Fitting an antibody Fv to the helical face of a DUF2922 protein

This site on a DUF2922 domain-containing protein from Bacillaceae poses a mixed chemical problem: a binder must cover a helix face of mostly small residues while accommodating the charges and exposed loop backbone around it. The structures and binding effects described here are a prediction model's presumably sensible estimates, and none has been measured.

Target: MFTLELIFLNEEGSKVKVSVDDPRAGLTQVEMEGAMDTIIAANVFTSKGGNFVSKDSARIVERNVTEFEIA

Starting Fv: VH: EVQLVESGAEVKKPGSSVKVSCKASGDIDTGAVISWVRQAPGQGLEWMGGILPVLRIINYAQKFQGRVTITADESTSTAYMELSSLRSEDTAVYYCARDKRFRTSSGRRRLSIDVWGQGTTVTVSS VL: QSALTQPASVSGSLGQSVTISCTGSSSFPIDRHPVSWYQQHPGKAPNLMIYDTKAASGVSNRFSGSKSGNTASLTISGLQAEDEADYYCSSTTREFSPVFGGGTKLTVL

Co-folded model of the target and the binder:
Amino acid sequence: MFTLELIFLNEEGSKVKVSVDDPRAGLTQVEMEGAMDTIIAANVFTSKGGNFVSKDSARIVERNVTEFEIA
Amino acid sequence: EVQLVESGAEVKKPGSSVKVSCKASGDIDTGAVISWVRQAPGQGLEWMGGILPVLRIINYAQKFQGRVTITADESTSTAYMELSSLRSEDTAVYYCARDKRFRTSSGRRRLSIDVWGQGTTVTVSS
Amino acid sequence: QSALTQPASVSGSLGQSVTISCTGSSSFPIDRHPVSWYQQHPGKAPNLMIYDTKAASGVSNRFSGSKSGNTASLTISGLQAEDEADYYCSSTTREFSPVFGGGTKLTVL
Repeated sequence: MFTLELIFLNEEGSKVKVSVDDPRAGLTQVEMEGAMDTIIAANVFTSKGGNFVSKDSARIVERNVTEFEIA
Repeated sequence: EVQLVESGAEVKKPGSSVKVSCKASGDIDTGAVISWVRQAPGQGLEWMGGILPVLRIINYAQKFQGRVTITADESTSTAYMELSSLRSEDTAVYYCARDKRFRTSSGRRRLSIDVWGQGTTVTVSS
Repeated sequence: QSALTQPASVSGSLGQSVTISCTGSSSFPIDRHPVSWYQQHPGKAPNLMIYDTKAASGVSNRFSGSKSGNTASLTISGLQAEDEADYYCSSTTREFSPVFGGGTKLTVL
């Protein structure tokens, strides 16, 4: 399972994370930067420290789960 | 330049569904949102929902929540809007539209619709 | 019912100027949000004329936008017959959820 974690800076300068499940394979840096810019421009998210004002970083996280049966 | 071309007119019975396609041609902004806006005869413009295709982030107007489904197929540069449980009040022209970033006078970036499809007339009659 | 209030109609004579207003509400203020203006001729898709206060690409400088407080204005100078159309304002406060005004029919006399 893959999760795209987008890190923004809010008006107070604090980092805020937005998570996107199952991102498209092969996302480019240009596509990711453009989408983050659109998220800021749309004013989609807000935080206790205000609206998002700039991009900080992005990462893709893979989570693997192995379940064990417990009797 | 960008063009949005929608599928042809539809005549539907009440209770059925309609799926309208919107194919983008030209250099579409990878961060742009595709929105769907309808206009009933003699009425104003009504936003139904939109999708940021790059990340598959979708937002629906509350009025249409549960009846509308918006999707995109990036391999064909096509967005889709499906409206279910049709009623006569759903008779309208359905537009797809590109919503992209522009710089405001304050220097911030905001979205505005700059390109519209030609519209798809959907008539719901018994 | 629209959160952005426009007059239902305005009229002006050829060569004159007209102004179309768009006012937000307490539940949908526009004083700190950009307002866009769209022109729509009968049977046609809307066309972007103004975003914020700036004319869109290819739009005549006879069209200008302004905003003061919670009211945005579209001004059309040197009225021509082809300016006769419906005009809609639009704004958004969050998400990609634009809200449209109810529209103003411009009649050119």

H: and L: mark the binder's heavy and light chains, and target residues have no prefix. Numbering is sequential along each chain, not by an antibody scheme.

At the start, H:L52, H:V54 and H:L55 of CDR-H2 gather around A35, while H:R101 and H:L111 of CDR-H3 cover T38 and A41. On one flank, H:R56 hydrogen-bonds to the D22 backbone and framework H:E74 pairs with R24. On the other, CDR-L3 meets A42, N43 and V44. Each round modifies the best design so far and is judged against it.

Round 1. H:R110→L with L:E95→S is predicted to be neutral, and the starting design stays. Either side chain at H:110 only grazes A41. The serine loses the glutamate's backbone hydrogen bond to A42 and its packing against V44, but H:R109 settles onto D37 and I40, which may compensate.

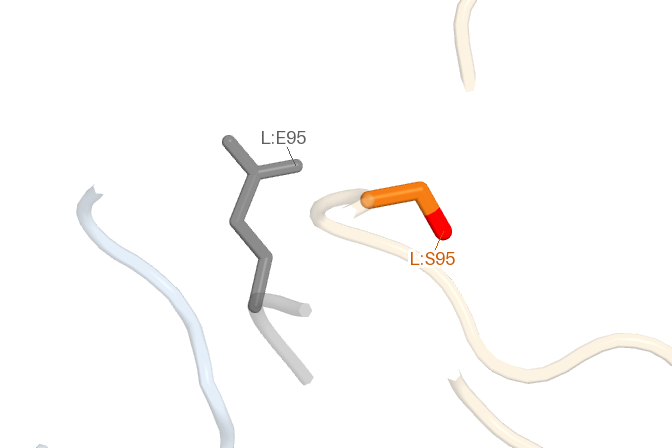
L:E95→S, with the old binder overlaid on the new pose, the old side chain gray and the new orange; target residues, blue in close-ups, are too distant to appear here. These views use one predicted model apiece and draw its polar contacts as dashes; only those that persist from model to model count as bonds in the text.

Round 2. H:L111→R with L:R94→K is predicted to be strongly deleterious and is dropped. The variant has no reliable docking arrangement to inspect. The leucine had covered T38, A41 and A42, whereas L:R94 was peripheral, so the likelier cause is a long, charged side chain placed on a largely nonpolar patch.

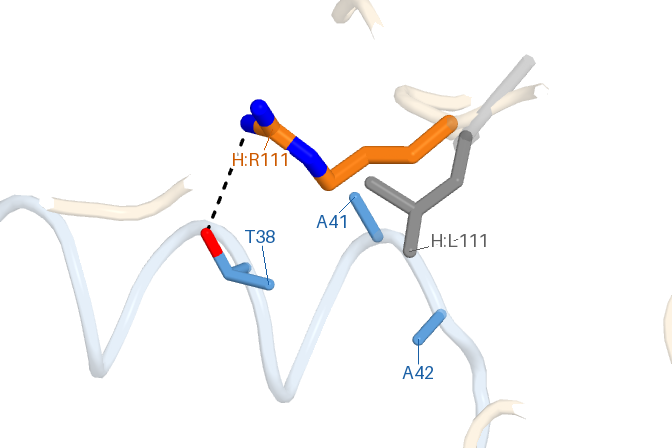
H:L111→R beside T38, A41 and A42.

Round 3. With H:G31→A, H:K100→V and H:R110→E, the Fv is predicted to bind far better, and it becomes the best design so far. H:A31 in CDR-H1 keeps the backbone hydrogen bond to T38 and adds packing against G34, where the absent side chain plausibly leaves room for a methyl group. H:I57 also gains contact with I39. H:100 has no stable target contact before or after, and H:110 stays marginal, so any contribution from them is probably indirect. The credit belongs to the set.

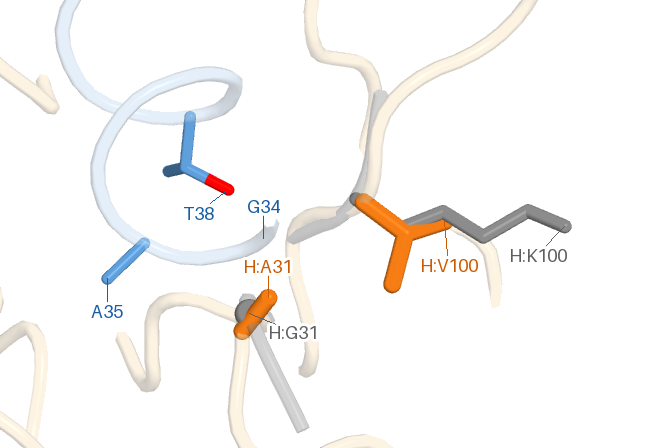
H:G31→A and H:K100→V, with G34, A35 and T38.

Round 4. H:T30→Y and H:L111→W give a variant predicted to bind far worse, and neither is kept. No dependable complex emerges. H:T30 was only brushing E31, but H:L111 sat directly against the helix, where an indole may be too bulky to let the surrounding loops seat.

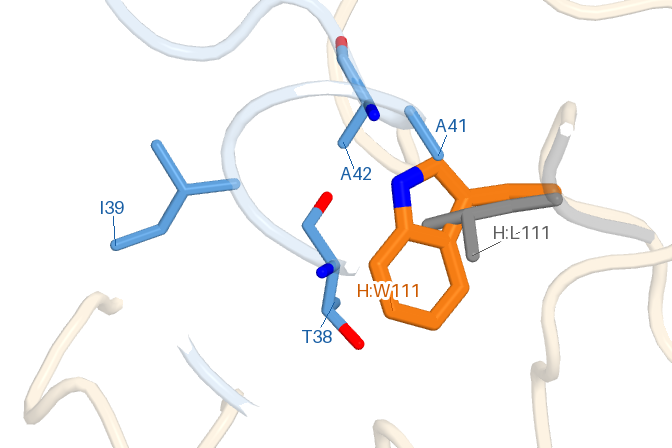
H:L111→W overlaid on the earlier design's pose, with T38, I39, A41 and A42.

Round 5. The combination H:V33→I, H:I57→V, H:R101→N and L:R94→K is predicted to be neutral and is not adopted. H:I33 now reaches T38, while the shorter H:V57 loosens from I39 and F45, and L:K94 eases off N43. H:N101 exchanges the arginine's salt bridge to D37 for a hydrogen bond to T38. Gains and losses appear to cancel, suggesting that the salt bridge is replaceable.

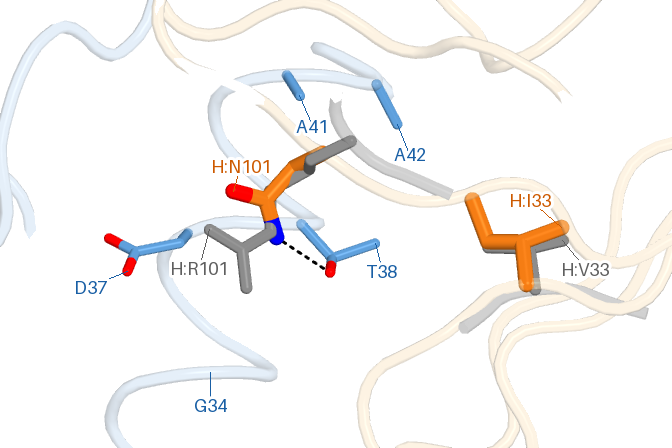
H:R101→N and H:V33→I, with G34, D37, T38, A41 and A42.

Round 6. Together, H:L55→N, H:R101→K and L:T93→I are predicted to be highly deleterious and are discarded. The Fv cannot be placed with confidence. Asparagine puts a polar amide where leucine lay against A35, a plausible cost, and lysine may fail to reproduce the arginine's fit over D37, T38 and A41. L:T93 had no persistent contact to lose.

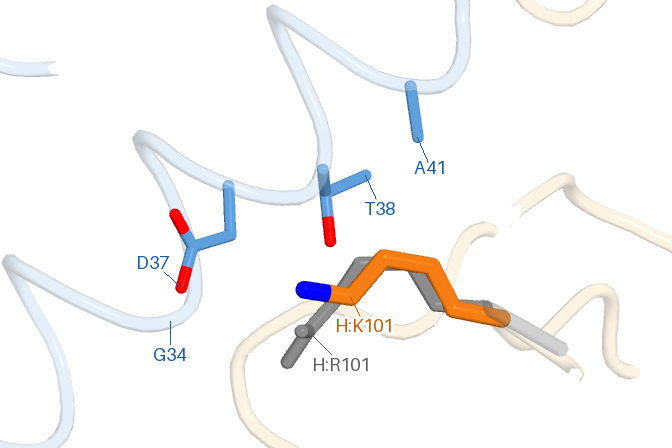
H:R101→K overlaid on the earlier design's pose, with G34, D37, T38 and A41.

Round 7. H:V54→I with H:R109→L is predicted to be beneficial, and both replacements carry forward. Each turns a glancing contact into packing: H:I54 against L27 and E31, and H:L109 against D37, I40 and A41. Nearby, H:T30 gains a hydrogen bond to E31 and H:L55 reaches L6. Medium aliphatic side chains seem to suit both ends of the helix, where even acidic residues offer methylene groups to rest against.

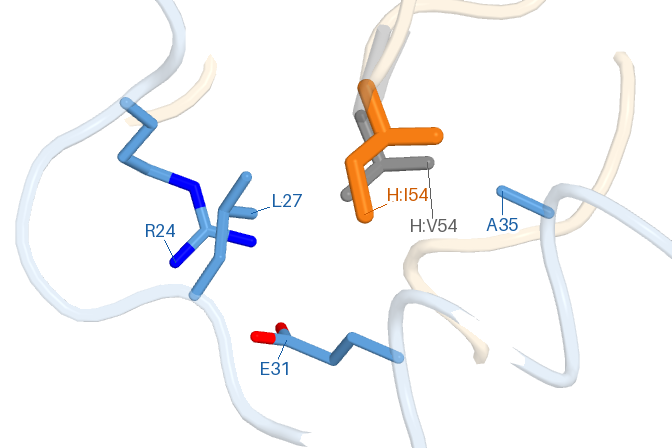
H:V54→I among R24, L27, E31 and A35.

Round 8. After H:L52→E, H:I54→R and L:R94→L, predicted binding is far worse, so the round 7 design stands. H:R54 forms a salt bridge with E31 but also approaches the like charge of R24. H:E52 puts a carboxylate against A35 and T38, probably at a cost in desolvation. CDR-H1 also loses its hydrogen bond to E31 and its packing on G34 and A35.

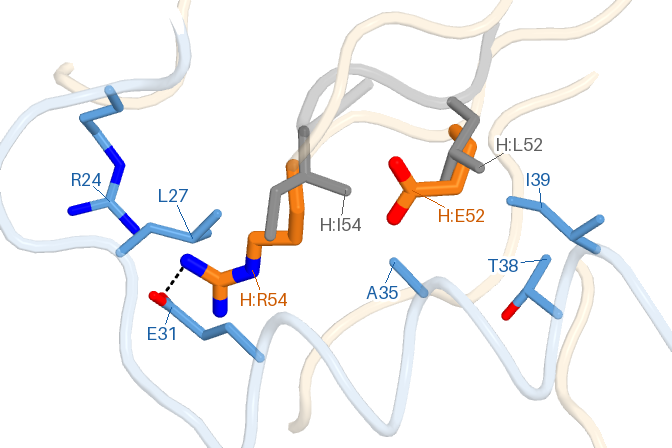
H:I54→R and H:L52→E, with R24, L27, E31, A35, T38 and I39.

Round 9. H:T30→S, H:A31→G, H:R56→D and L:T93→L are predicted to be strongly deleterious as a group and are set aside. Serine loses the bond to E31, and glycine gives up the packing on G34 and A35. Aspartate cannot donate the hydrogen bonds that H:R56 made to the D21 and D22 backbone, and those acidic residues may repel it. L:93 stays at the fringe.

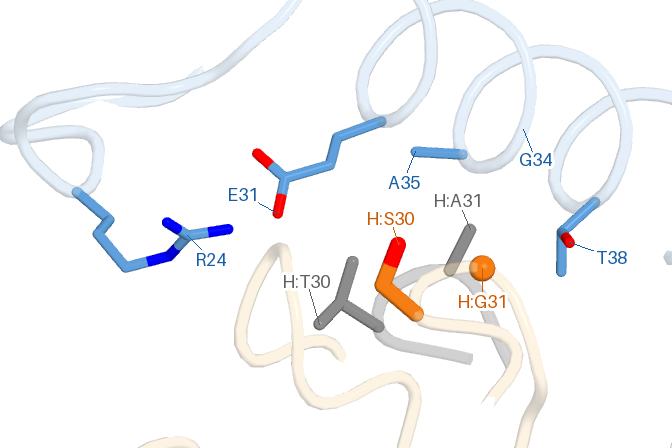
H:A31→G and H:T30→S, with R24, E31, G34, A35 and T38.

Round 10. A variant carrying H:I54→W, H:R101→Y, H:L111→V and L:R94→Q is predicted to bind much worse and goes no further. Its placement is too uncertain to assign new contacts. The replaced heavy-chain residues had packed along the site from L27 to A42, so adding rings while shortening H:111 may spoil the fit in several places.

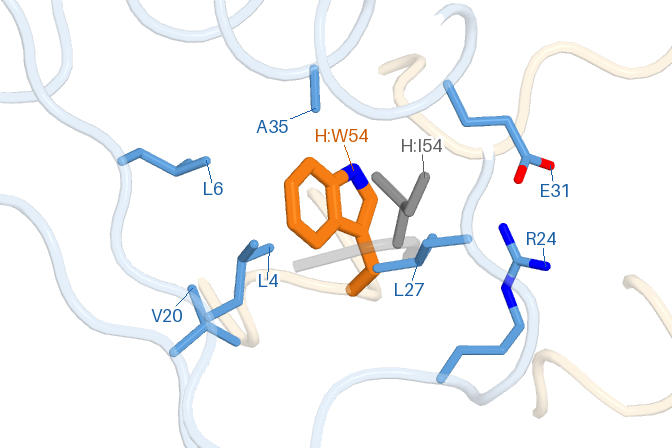
H:I54→W with L4, L6, V20, R24, L27, E31 and A35.

Round 11. The predicted effect of H:I54→Y, H:L109→I and H:L111→M is strongly deleterious, and none is retained. Yet the tyrosine packs broadly, including on R24, L27 and M32, and hydrogen-bonds to E31 and the T28 backbone, while methionine covers T38, A41 and A42. Against that, H:I109 largely leaves the helix and H:T30 loses its bond to E31. The contacts do not readily explain so large a loss.

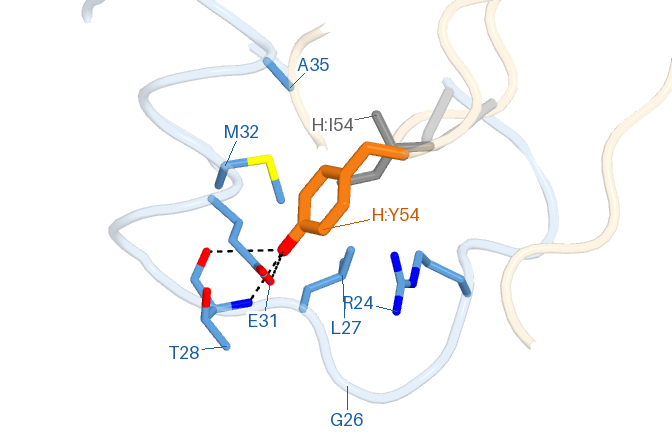
H:I54→Y with R24, L27, T28, E31, M32 and A35.

Round 12. With H:L55→I, H:R56→F, H:R101→A and H:L109→F, the design is predicted to bind far worse and is dropped. H:F56 rests on V20, but its ring cannot replace the hydrogen bonds to D21 and D22. H:I55 trades L6 and A35 for F45, and H:A101 no longer covers G34 or T38. H:F109 preserves the leucine's contacts, making it the least obvious suspect.

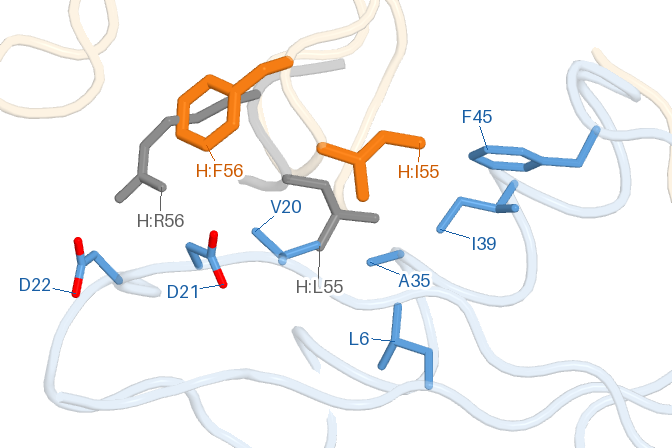
H:L55→I and H:R56→F, with L6, V20, D21, D22, A35, I39 and F45.

Round 13. H:T30→S, H:R101→L, L:K54→R and L:A55→R are jointly predicted to be beneficial, making this the best design so far. H:L101 keeps the packing on D37 and T38, perhaps without the cost of partly burying a charge, and H:L111 regains T38. The improvement comes despite a lost hydrogen bond from H:30 to E31 and reduced packing by H:L55. Neither CDR-L2 arginine makes a lasting contact, though longer-range attraction to this acidic target could contribute.

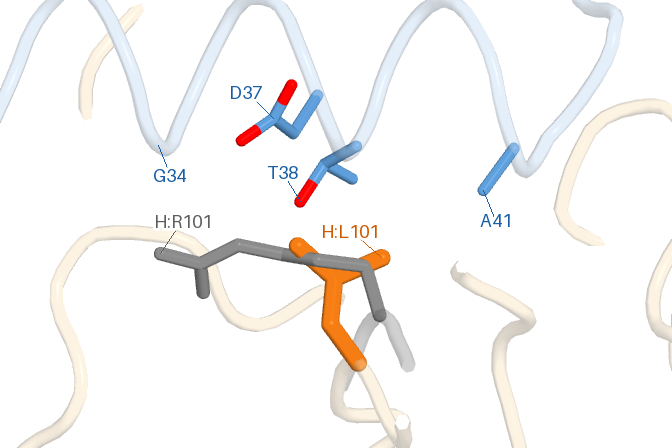
H:R101→L beside G34, D37, T38 and A41.

Round 14. Introducing H:R56→E, L:T93→Y and L:E95→Y is predicted to be deleterious, so the round 13 design stays. L:Y95 keeps the backbone bond to A42 and adds packing on V44, while L:Y93 only skims the surface. H:E56 loses hold of D21 and D22, the likeliest cause given the earlier variants lacking this arginine.

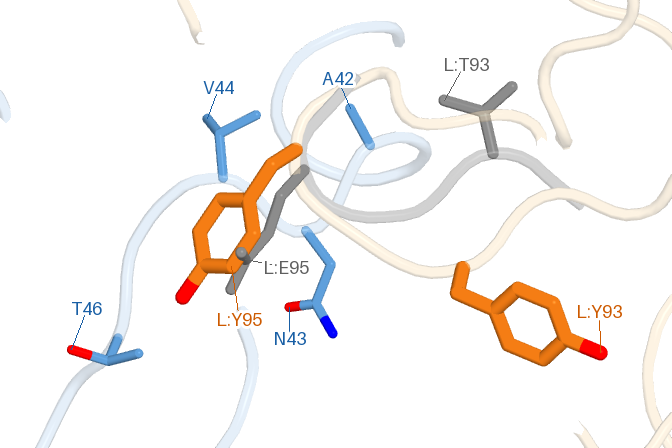
L:E95→Y and L:T93→Y, with A42, N43, V44 and T46.

Round 15. The variant with H:S30→T, H:L101→R, H:L109→Y and L:E95→G is predicted to bind worse and is not kept. Threonine restores the hydrogen bond to E31, arginine forms a salt bridge with D37, and glycine retains the backbone bond to A42. However, H:Y109 packs on A41 instead of D37, and H:L111 loses T38. The added polar pairs may bring little because they must compete with water.

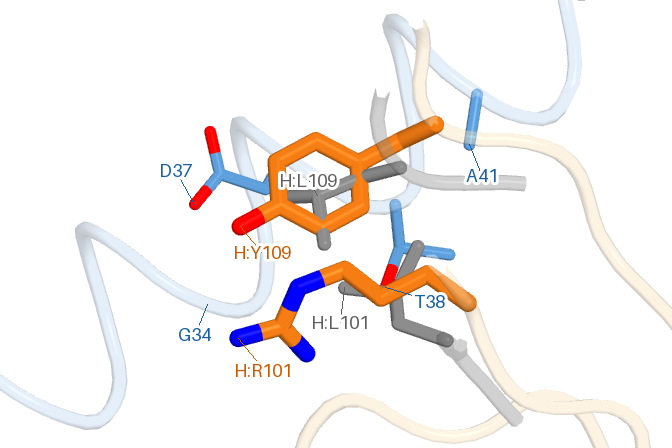
H:L101→R and H:L109→Y, with G34, D37, T38 and A41.

Round 16. H:A31→G and H:L101→R, both returns to starting residues, are predicted to be deleterious together and are discarded. Glycine keeps the bond to T38 but loses G34. Arginine packs on G34 and bonds to its backbone, yet H:L111 again comes off T38. This supports the alanine and leucine as a pair without separating their contributions.

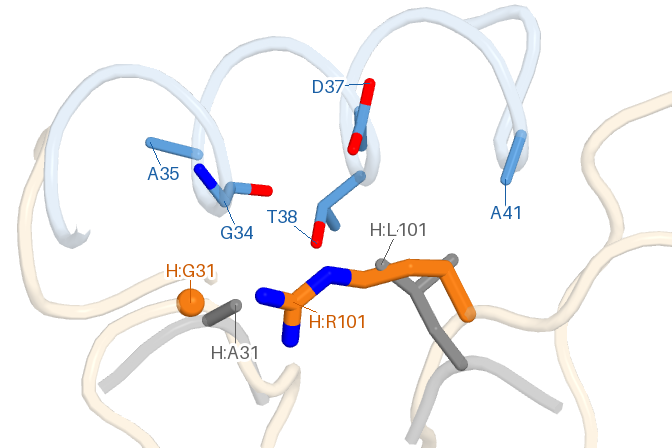
H:L101→R and H:A31→G, with G34, A35, D37, T38 and A41.

The best design overall is that of round 13, which has a confidently modelled interface and is predicted to bind far better than the start. It carries H:T30→S, H:G31→A, H:V54→I, H:K100→V, H:R101→L, H:R109→L, H:R110→E, L:K54→R and L:A55→R.

Final Fv: VH: EVQLVESGAEVKKPGSSVKVSCKASGDIDSAAVISWVRQAPGQGLEWMGGILPILRIINYAQKFQGRVTITADESTSTAYMELSSLRSEDTAVYYCARDVLFRTSSGRLELSIDVWGQGTTVTVSS VL: QSALTQPASVSGSLGQSVTISCTGSSSFPIDRHPVSWYQQHPGKAPNLMIYDTRRASGVSNRFSGSKSGNTASLTISGLQAEDEADYYCSSTTREFSPVFGGGTKLTVL

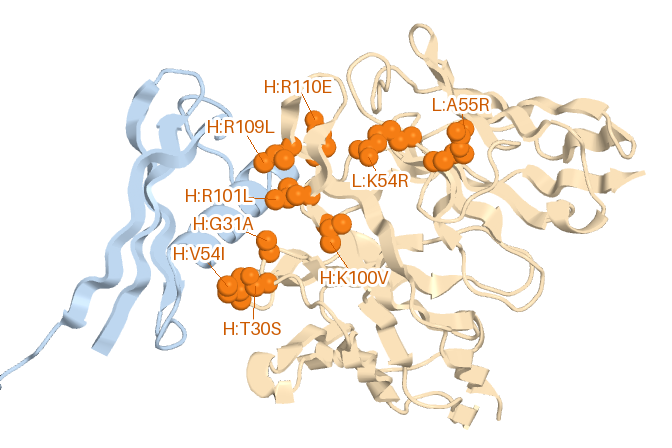
The final complex, with the target pale blue, the binder pale orange and side chains that differ from the start as orange spheres.

The predictions favor small to medium aliphatic side chains along the helix, although replacements always came in groups and each positional preference is an inference. H:A31 fits against G34 and bonds through its backbone to T38. H:L52, H:L101 and H:L111 surround T38, with H:L111 extending over A41 and A42 and H:L109 resting on D37. H:I54 covers L27 and E31, H:L55 covers V20 and A35, and H:I57 meets I39 and F45.

At the edges, the favored design keeps H:R56 as a hydrogen-bond donor to the D21 and D22 backbone, and H:E74 as an acidic partner for R24. L:F96 lays its ring on A42 and V44, while L:95 bonds to A42 through its backbone, a contact that several residues can make.

The predictions argue against replacing H:R56 or H:L111, putting charged or polar groups at H:52, H:54 or H:55, and placing large rings at H:54. On this face, an added salt bridge or a broader spread of contacts is a poorer guide to predicted binding than close nonpolar packing with the edge hydrogen bonds intact.